# Side-chain swaps in an antibody Fv against Acinetobacter phosphohistidine phosphatase

The starting design was an antibody Fv modelled against phosphohistidine phosphatase from Acinetobacter, possibly a single domain of it. Nothing was measured: all structures and outcomes were computed.

Target: MPNKKRLSVGDPVVYQNDLYPAYHNIGVVTEVSTNTLQVLWDKEQQPRIERLDRVRKAKANEVQAQCRIL

Starting design: VH: QVQLVQSGAEVKKPGASVKVSCKASGYTSNKYIMNWVRQATGQGLEWMGGMIVIIGNTGYAQKFQGRVTMTTNTAISTAYMELSSLRSEDTAVYYCVRRPLFLSDRGGGGYSEPWGQGTLVTVSS VL: QSVLTQPPSASGTPGQRVTISCSGSSSNSAGFTVSWYQQLPGTAPKLLIYSNNKRPSGVPDRFSGSKSGTSASLAIGGLQSEDEADYYCAAPENDSLISRVFGGGTRLTVL

Predicted complex (target, then binder):
């Protein structure tokens, strides 16, 4: 059952909670494709291509802290 | 060290539009949000909107939604704010403010939020 | 729409410590990262405090910030006559990287 949460250019994102346990940076979506996004991560110089299912929209408290909160 | 230089003062009649420019120099990163803030004489600061410049996404304060447009020309490092359907209560000093996209961004001299010098817009009948 | 409430005025004498509060309402109580700005008469504002309690380069350490829940405070120690200015807090609005709200400002008088 597909449960697509649409991500748009400009959305703040973090990695899904079960991925990359030491990486809590916030990013911003710079491009949206069918199954991938480009995300500019905090502390990085260039956007990276990310699979759509590996990121989620940051919650309000994560945007405030500019950090993933597990 | 980033400097923001704004266009000169303007006098407008009610119903007109104004477009204020803000030229940035001395920065090395595009990871910023250009904000626009206004201040009527003797009044507080009022956030109007901002743009994430690398992608062009904007957010506007509800009060200005439908009357304000923020754009950039990246080739000349210049941001613009256009306010339409001007009224006398739009008389204010308009500031551009560069805010880093992320709190950890430095821009070569530590965290800073440079402000333009301000542009007085006077709306008189 | 979010509201940040500041007292309209504050005062102190040289050498004293003064605090200026900034309170979010329940509608904008979602954890906020507060910034503080100083506006000297006739000038553009400048950043004093970001990320609740951090000072940019060039801001004296007698300026400090703190936050507890939806309340924030700017403290000015060793008050000097040149600290007479307007002070504004600001915070993000909602879950947006872009949207901001300013407090109404506090006029600080040094007596």
């Amino acid at each position: 059952m597909p449960n697509k949460k649409r991500l748009s250019v400009g959305d703040p994102v973090v990695y899904q909670n079960d991925l990359y346990p030491a990486y809590h940076n916030i990013g911003v979506v710079t491009e949206v494709s069918t199954n991938t996004l480009q995300v500019l991560w905090d502390k990085e110089q260039q956007p990276r291509i990310e699979r759509l299912d590996r990121v989620r929209k940051a919650k309000a408290n994560e945007v405030q802290a500019q950090c993933r909160i597990l | 060290q980033v400097q923001l230089v704004q266009s000169g003062a303007e006098v407008k009649k009610p119903g007109a539009s104004v477009k204020v420019s803000c030229k940035a120099s001395g920065y090395t990163s595009n990871k910023y949000i250009m904000n626009w803030v206004r201040q009527a004489t003797g009044q507080g600061l009022e956030w109007m909107g901002g743009m994430i410049v690398i992608i062009g996404n904007t957010g506007y304060a509800q009060k200005f939604q439908g009357r304000v447009t923020m754009t950039t020309n990246t080739a000349i490092s210049t941001a613009y704010m256009e306010l339409s359907s001007l009224r006398s209560e739009d008389t204010a000093v308009y500031y551009c403010v560069r805010r880093p996209l992320f709190l950890s961004d430095r821009g070569g001299g530590g965290y800073s939020e440079p402000w333009g010098q301000g542009t007085l817009v006077t709306v008189s009948s | 729409q979010s509201v940040l409430t500041q007292p309209p005025s504050a005062s102190g004498t040289p050498g004293q410590r003064v605090t200026i509060s900034c309170s979010g309402s329940s509608s904008n109580s979602a954890g906020f990262t507060v910034s503080w700005y100083q506006q000297l008469p006739g000038t553009a504002p400048k950043l004093l405090i970001y990320s609740n309690n951090k000072r940019p380069s060039g801001v004296p350490d007698r300026f400090s910030g703190s936050k507890s829940g939806t309340s924030a405070s700017l403290a000015i120690g060793g008050l000097q006559s040149e600290d007479e200015a307007d002070y504004y807090c600001a915070a993000p609005e909602n879950d947006s990287l872009i949207s901001r709200v300013f407090g109404g400002g506090t006029r600080l008088t040094v007596l």

Numbering is sequential along each chain. Binder residues are marked VH or VL, and unmarked residues belong to the target.

VH F102, in CDR-H3, lay against I26, G27, W41 and D42. Beside it, VH L103 held Q66 through packing and a backbone hydrogen bond, VH S104 hydrogen-bonded to D42, and VH D105 sat near that same acid. In CDR-H2, VH I55 covered V9 and T30, and VH N57 bonded to the V9 backbone. VH K31 rested on L40 and bonded to the E44 backbone. VL T33, VL P92 and VL D95 met the helix carrying A60 and Q64, while VL L97 covered P12 and V28.

## Step 1: VH K31->E/F102->K

VH K31->E/F102->K was evaluated for its effect on binding, and the prediction was strongly unfavorable. The variant could not be placed reliably on the target. Lysine probably suited the partly nonpolar surface under VH F102 poorly, and the CDR-H1 glutamate may have been repelled by E44, but neither swap was tested alone.

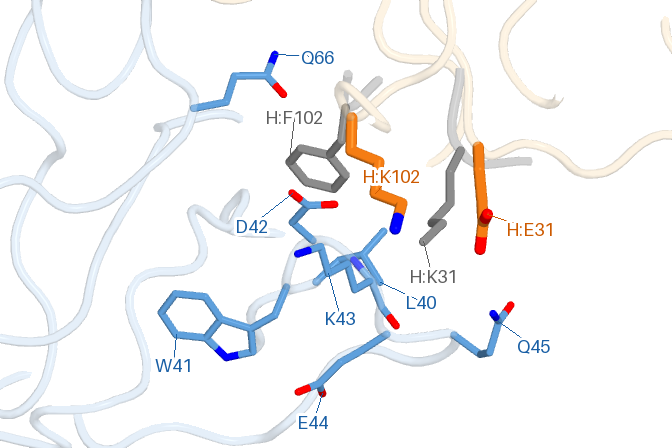
VH F102->K/K31->E laid onto the earlier pose near L40, W41, D42 and E44, with old side chains gray, new ones orange and target residues blue. Here and below, any dashes link polar atoms that lie close in one sampled model; a bond that most other predictions lack is treated as absent in the text.

## Step 2: VH S104->R/VL A30->N

For VH S104->R/VL A30->N, the model expected binding to hold, and the starting design was kept. The arginine gave up serine's hydrogen bond to D42 and lay against the like-charged K43. In CDR-L1, the asparagine lost alanine's faint touch on Q64. New contacts from VH K31 to the W41 backbone and VH F102 to V28 may have compensated.

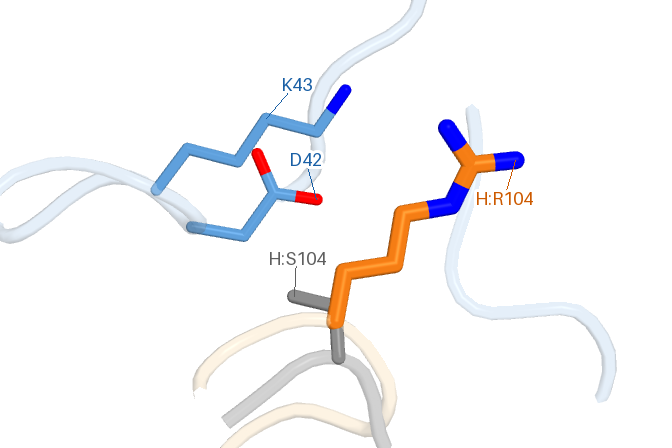
VH S104->R beside D42 and K43.

## Step 3: VH I54->F/I55->L/L103->K/VL R100->W

With VH I54->F/I55->L/L103->K/VL R100->W, predicted binding appeared enhanced, and this became the best design so far. VH I54 had only grazed T30 and L40, whereas phenylalanine packed on both, plausibly because its ring reached further across these strand residues. VH L55 and VH K103 kept their predecessors' contacts, and neither residue at VL 100 engaged the target steadily. VH F102 added V28 and L40, and the VH L101 backbone bonded to Q66. All four swaps were carried forward, with no way to divide the credit.

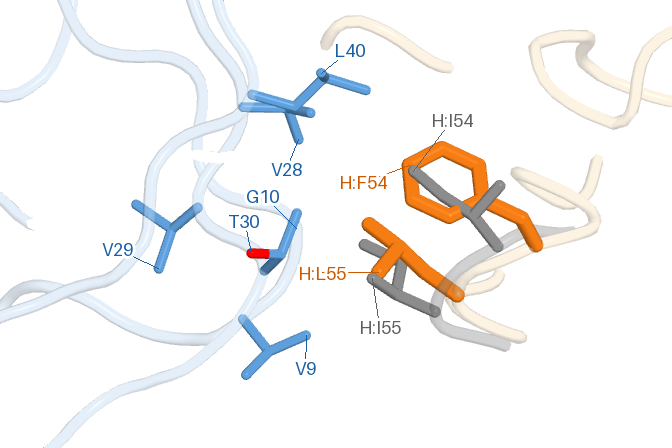
VH I55->L/I54->F among V9, V28, T30 and L40.

## Step 4: VH L55->I/VL G31->N

What VH L55->I/VL G31->N did, basically, was reduce predicted binding. The restored isoleucine covered V9 and T30 just as leucine had. In CDR-L1, asparagine brushed N61 and Q64 but lost glycine's marginal contact with A65. These small differences did not explain the decline.

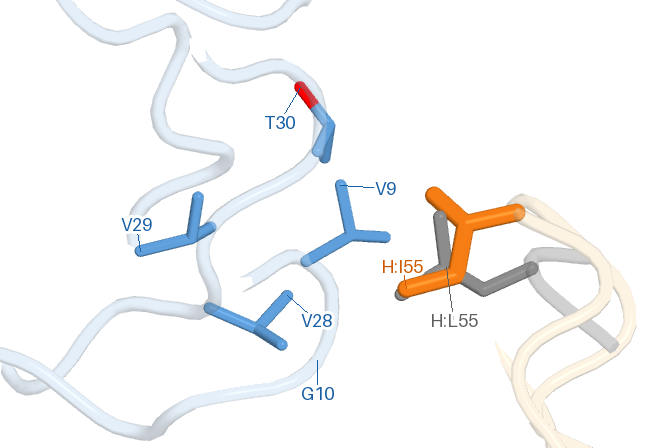
VH L55->I near V9, G10 and T30.

## Step 5: VH K103->S/VL N94->I

The computed verdict on VH K103->S/VL N94->I was strongly unfavorable. Serine kept the backbone bond to Q66 but replaced lysine's packing with another hydrogen bond, and VH L101 lost its bond to Q66. In CDR-L3, isoleucine settled on A60, which asparagine had only skimmed along with V63 and Q64. Q66 may prefer a longer side chain lying against it, though the VL swap could also have been responsible.

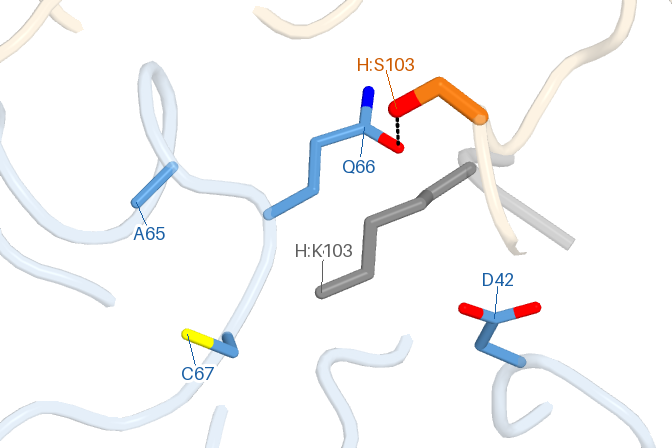
VH K103->S near D42, A65 and Q66.

## Step 6: VL D95->T/L97->W

For VL D95->T/L97->W, the model expected binding to fall. Threonine sat on A60 as aspartate had. Tryptophan kept P12 and V28, left V63, and spread onto I26 and G27, where VH F102 already lay. VH F102 lost V28, suggesting that the rings crowded each other. A new backbone bond from VL P92 to Q64 did not make up the difference.

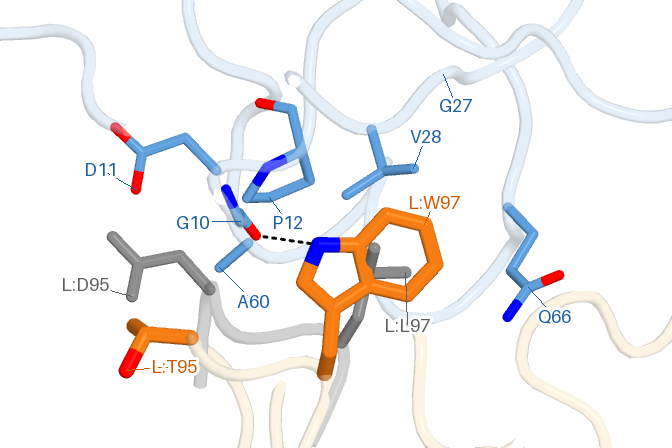
VL L97->W/D95->T with P12, G27, V28 and A60.

## Step 7: VH F54->D/F102->W/VL F32->Y/L97->Q

With VH F54->D/F102->W/VL F32->Y/L97->Q, predicted binding appeared greatly diminished. No dependable pose emerged, so the new contacts were unknown. Polar groups replaced the nonpolar cover that VH F54 gave T30 and L40 and that VL L97 gave P12, V28 and V63, a likely cost. The larger ring at VH 102 may also have fitted badly. VL F32 had had only a glancing contact with Q64.

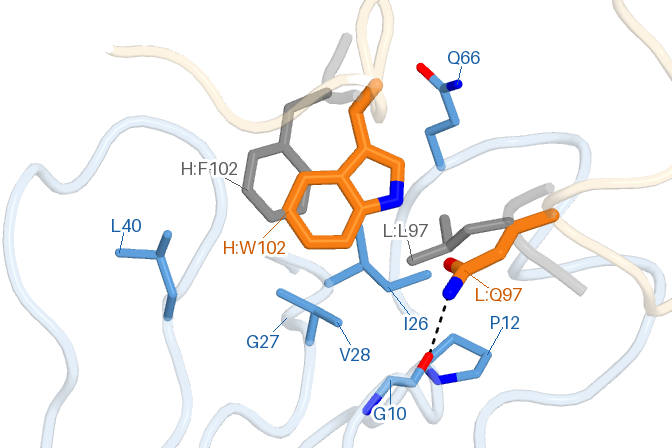
VH F102->W/VL L97->Q with P12, I26, V28 and L40.

## Step 8: VH L101->F/K103->R/VL G31->S/F32->V

The net effect of VH L101->F/K103->R/VL G31->S/F32->V was to cut predicted binding sharply. Both CDR-H3 positions kept their backbone bonds to Q66, arginine packed there as lysine had, and phenylalanine added V28. The CDR-L1 positions remained at the fringe of the target helix. The contacts offered no explanation for so large a drop.

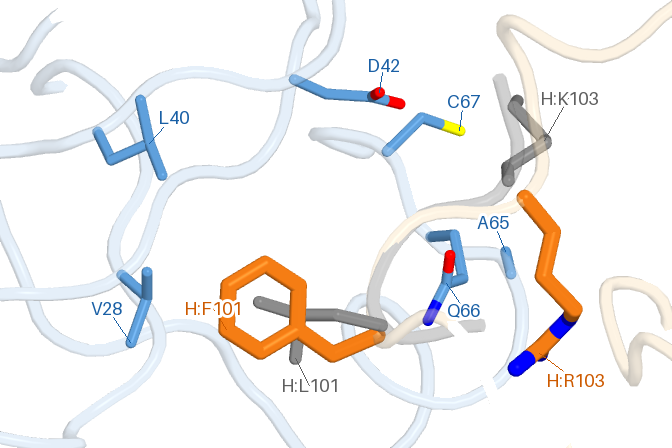
VH K103->R/L101->F near V28, D42 and Q66.

## Step 9: VH I52->F/VL T33->V/N94->G/D95->T

VH I52->F/VL T33->V/N94->G/D95->T was evaluated, and the predicted effect was unfavorable. Valine resembles threonine without the hydroxyl, and at VL 33 it merely rested on Q64 instead of bonding to its backbone. That was a plausible cost, though not an isolated one. VH F52 still skimmed V28 but no longer G10. VL 94 and VL 95 kept their contacts, and VL L97 gained Q66.

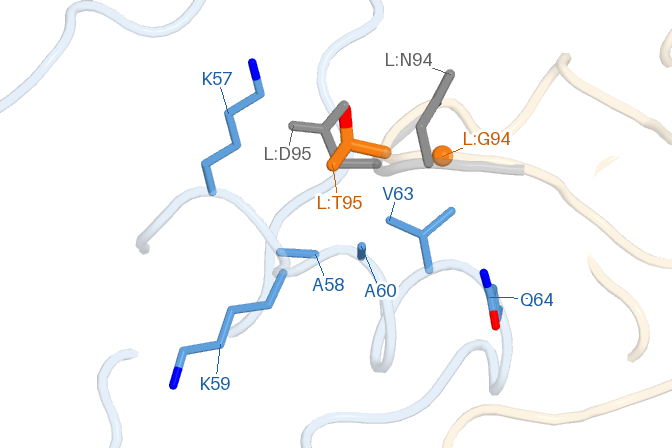
VL D95->T/N94->G beside A60, V63 and Q64.

## Step 10: VH L101->I/S104->R/VL D95->N/S96->Y

For VH L101->I/S104->R/VL D95->N/S96->Y, the model expected binding to fall steeply. Arginine replaced serine's hydrogen bond to D42 with a salt bridge, while VH 101 lost its backbone bond to Q66. VL N95 stayed on A60, and VL Y96 hardly reached V63, like the serine before it. Arginine had been tolerated in step 2, so the other swaps or the combination were likelier causes.

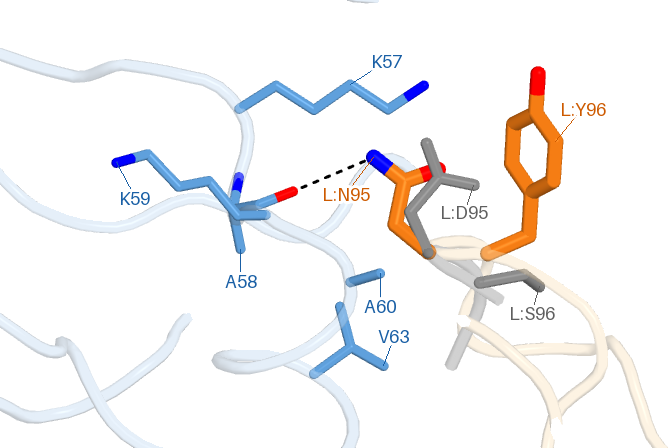
VL D95->N/S96->Y near K59, A60 and V63.

## Step 11: VH L55->M/S104->A

In the presence of VH L55->M/S104->A, modelled binding appeared much weaker. Methionine added V28 to leucine's contacts with V9 and T30. Alanine stayed against K43 but had no hydroxyl to offer D42. Since step 2 had also lost that bond without harm, any cost may have come from putting a small nonpolar group beside charged residues. The flexible methionine could have contributed too.

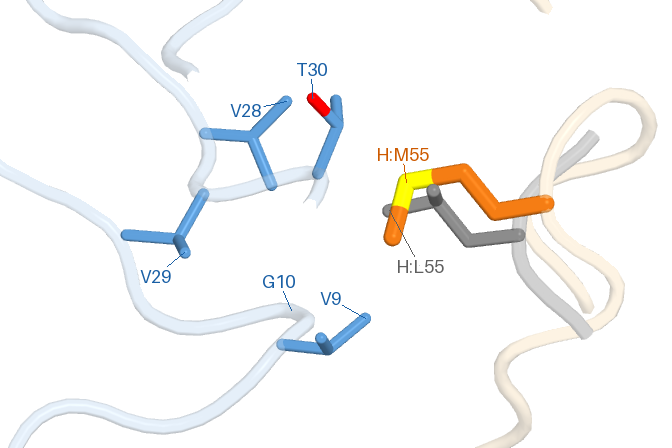
VH L55->M over V9, V28 and T30.

## Step 12: VH K103->L/VL N28->Q

What VH K103->L/VL N28->Q did was boost predicted binding, and both swaps entered the best design so far. The restored leucine held Q66 as lysine had. VL Q28 just reached Q64, whereas asparagine had made no lasting contact. Around it, the VL S27 backbone bonded to Q64 and VL S29 packed on N61, suggesting that CDR-L1 had settled closer to the helix. VH K31 now bonded to the Q45 backbone. VH L101 lost its bond to Q66, so that bond was evidently dispensable.

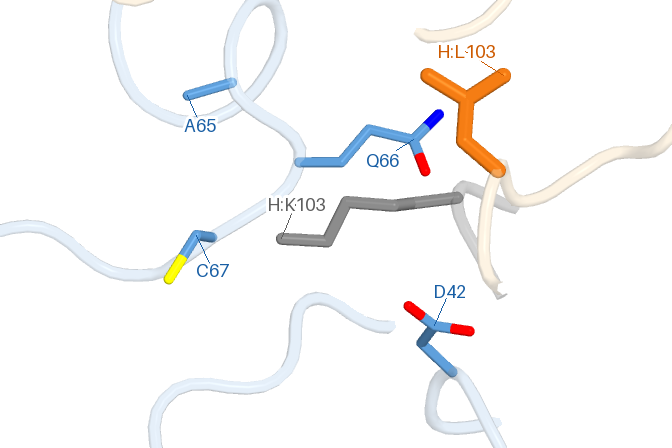
VH K103->L beside A65, Q66 and C67.

## Step 13: VH L55->F/R106->K

The computed call on VH L55->F/R106->K was unfavorable. Phenylalanine extended leucine's footprint to G10, V28 and V29, but its neighbors paid: VH F54 traded T30 for P47, and VH N57 lost its bond to V9. VH K31 also shifted from Q45 to E44. Neither residue at VH 106 made a stable target contact, so crowding in CDR-H2 seemed the likelier cause.

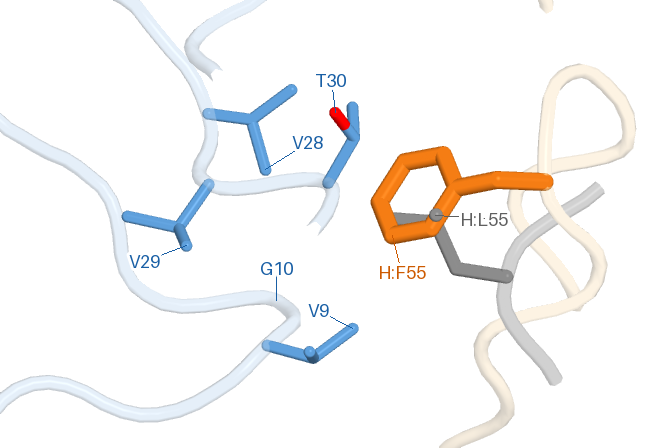
VH L55->F against V9, G10, V28, V29 and T30.

## Step 14: VH K31->A/VL G31->R

For VH K31->A/VL G31->R, binding was expected to fall. Alanine was too short to keep lysine's packing on L40 or its bond to the Q45 backbone, which probably mattered. The arginine reached I69, whereas glycine had lightly touched Q64 and A65. Neither that contact nor new packing of VH L101 on V28 rescued the variant.

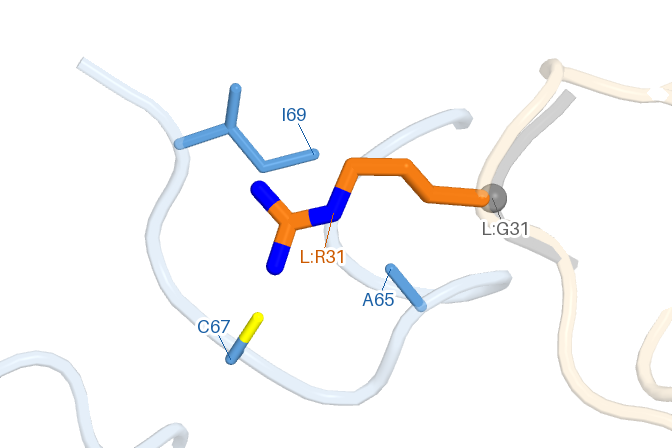
VL G31->R near A65, C67 and I69.

## Step 15: VH N57->L/VL D95->Y

With VH N57->L/VL D95->Y, predicted binding appeared greatly diminished. Leucine lay on G10 but could not reproduce asparagine's hydrogen bond to the V9 backbone. Tyrosine stayed on A60 and VL N94 joined it, while VL S27 and VL E93 lost their backbone bonds to Q64. Both chains had given up polar anchors, and either loss could have contributed.

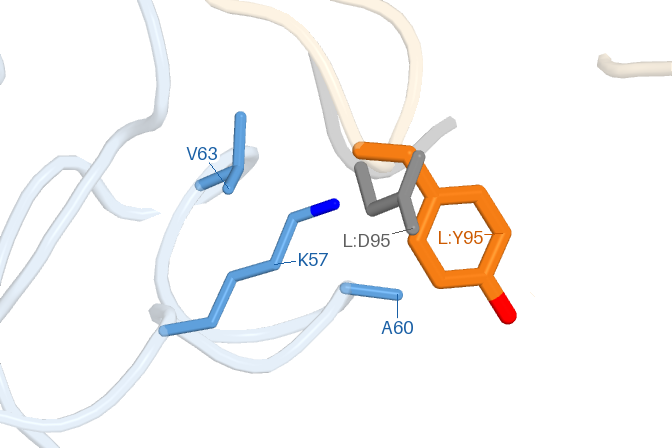
VL D95->Y near K57, A60 and V63.

## The final design and what the target wants

The best design overall came from step 12. It differed from the start by VH I54->F/I55->L/VL N28->Q/R100->W, with better predicted binding and a confidently modelled interface.

Final design: VH: QVQLVQSGAEVKKPGASVKVSCKASGYTSNKYIMNWVRQATGQGLEWMGGMIVFLGNTGYAQKFQGRVTMTTNTAISTAYMELSSLRSEDTAVYYCVRRPLFLSDRGGGGYSEPWGQGTLVTVSS VL: QSVLTQPPSASGTPGQRVTISCSGSSSQSAGFTVSWYQQLPGTAPKLLIYSNNKRPSGVPDRFSGSKSGTSASLAIGGLQSEDEADYYCAAPENDSLISWVFGGGTRLTVL

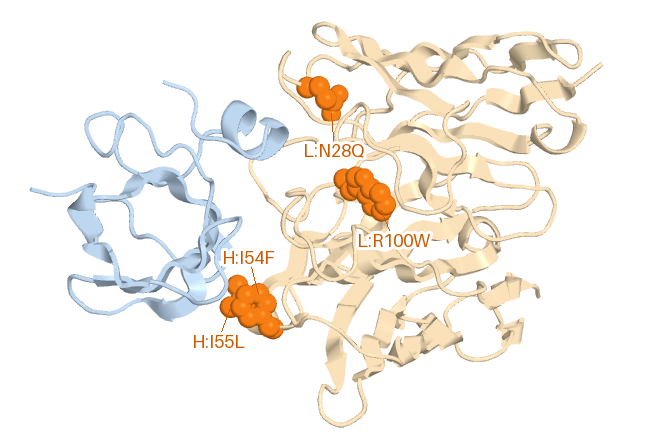
The whole final complex, with the target pale blue, the binder pale orange and side chains that differ from the start as orange spheres.

Because swaps always came in groups, the preferences at single positions remained inferences. Over the target's strands, the predictions favored nonpolar side chains of the right size: phenylalanine at VH 102 on I26, G27 and W41, phenylalanine at VH 54 on T30 and L40, leucine at VH 55 on V9 and T30, and leucine at VL 97 on P12 and V28. VH 103 appeared to suit leucine or lysine lying along Q66.

Around that patch, they favored hydrogen-bonding side chains: VH K31 to the Q45 backbone, VH N57 to the V9 backbone, VH S104 to D42 and VL T33 to the Q64 backbone. Q64 was the light chain's main anchor, also held by the backbones of VL S27, VL S29, VL E93 and VL N94.

The predictions argued against putting charge on the nonpolar patch, trading those polar anchors for nonpolar groups, or enlarging VH 55 and VL 97 at their neighbors' expense. Every variant that replaced VL G31 or VL D95 also fared worse, for reasons the contacts left unclear. Wider contact alone did not improve predicted binding, and packing that left neighboring anchors in place was the safer choice.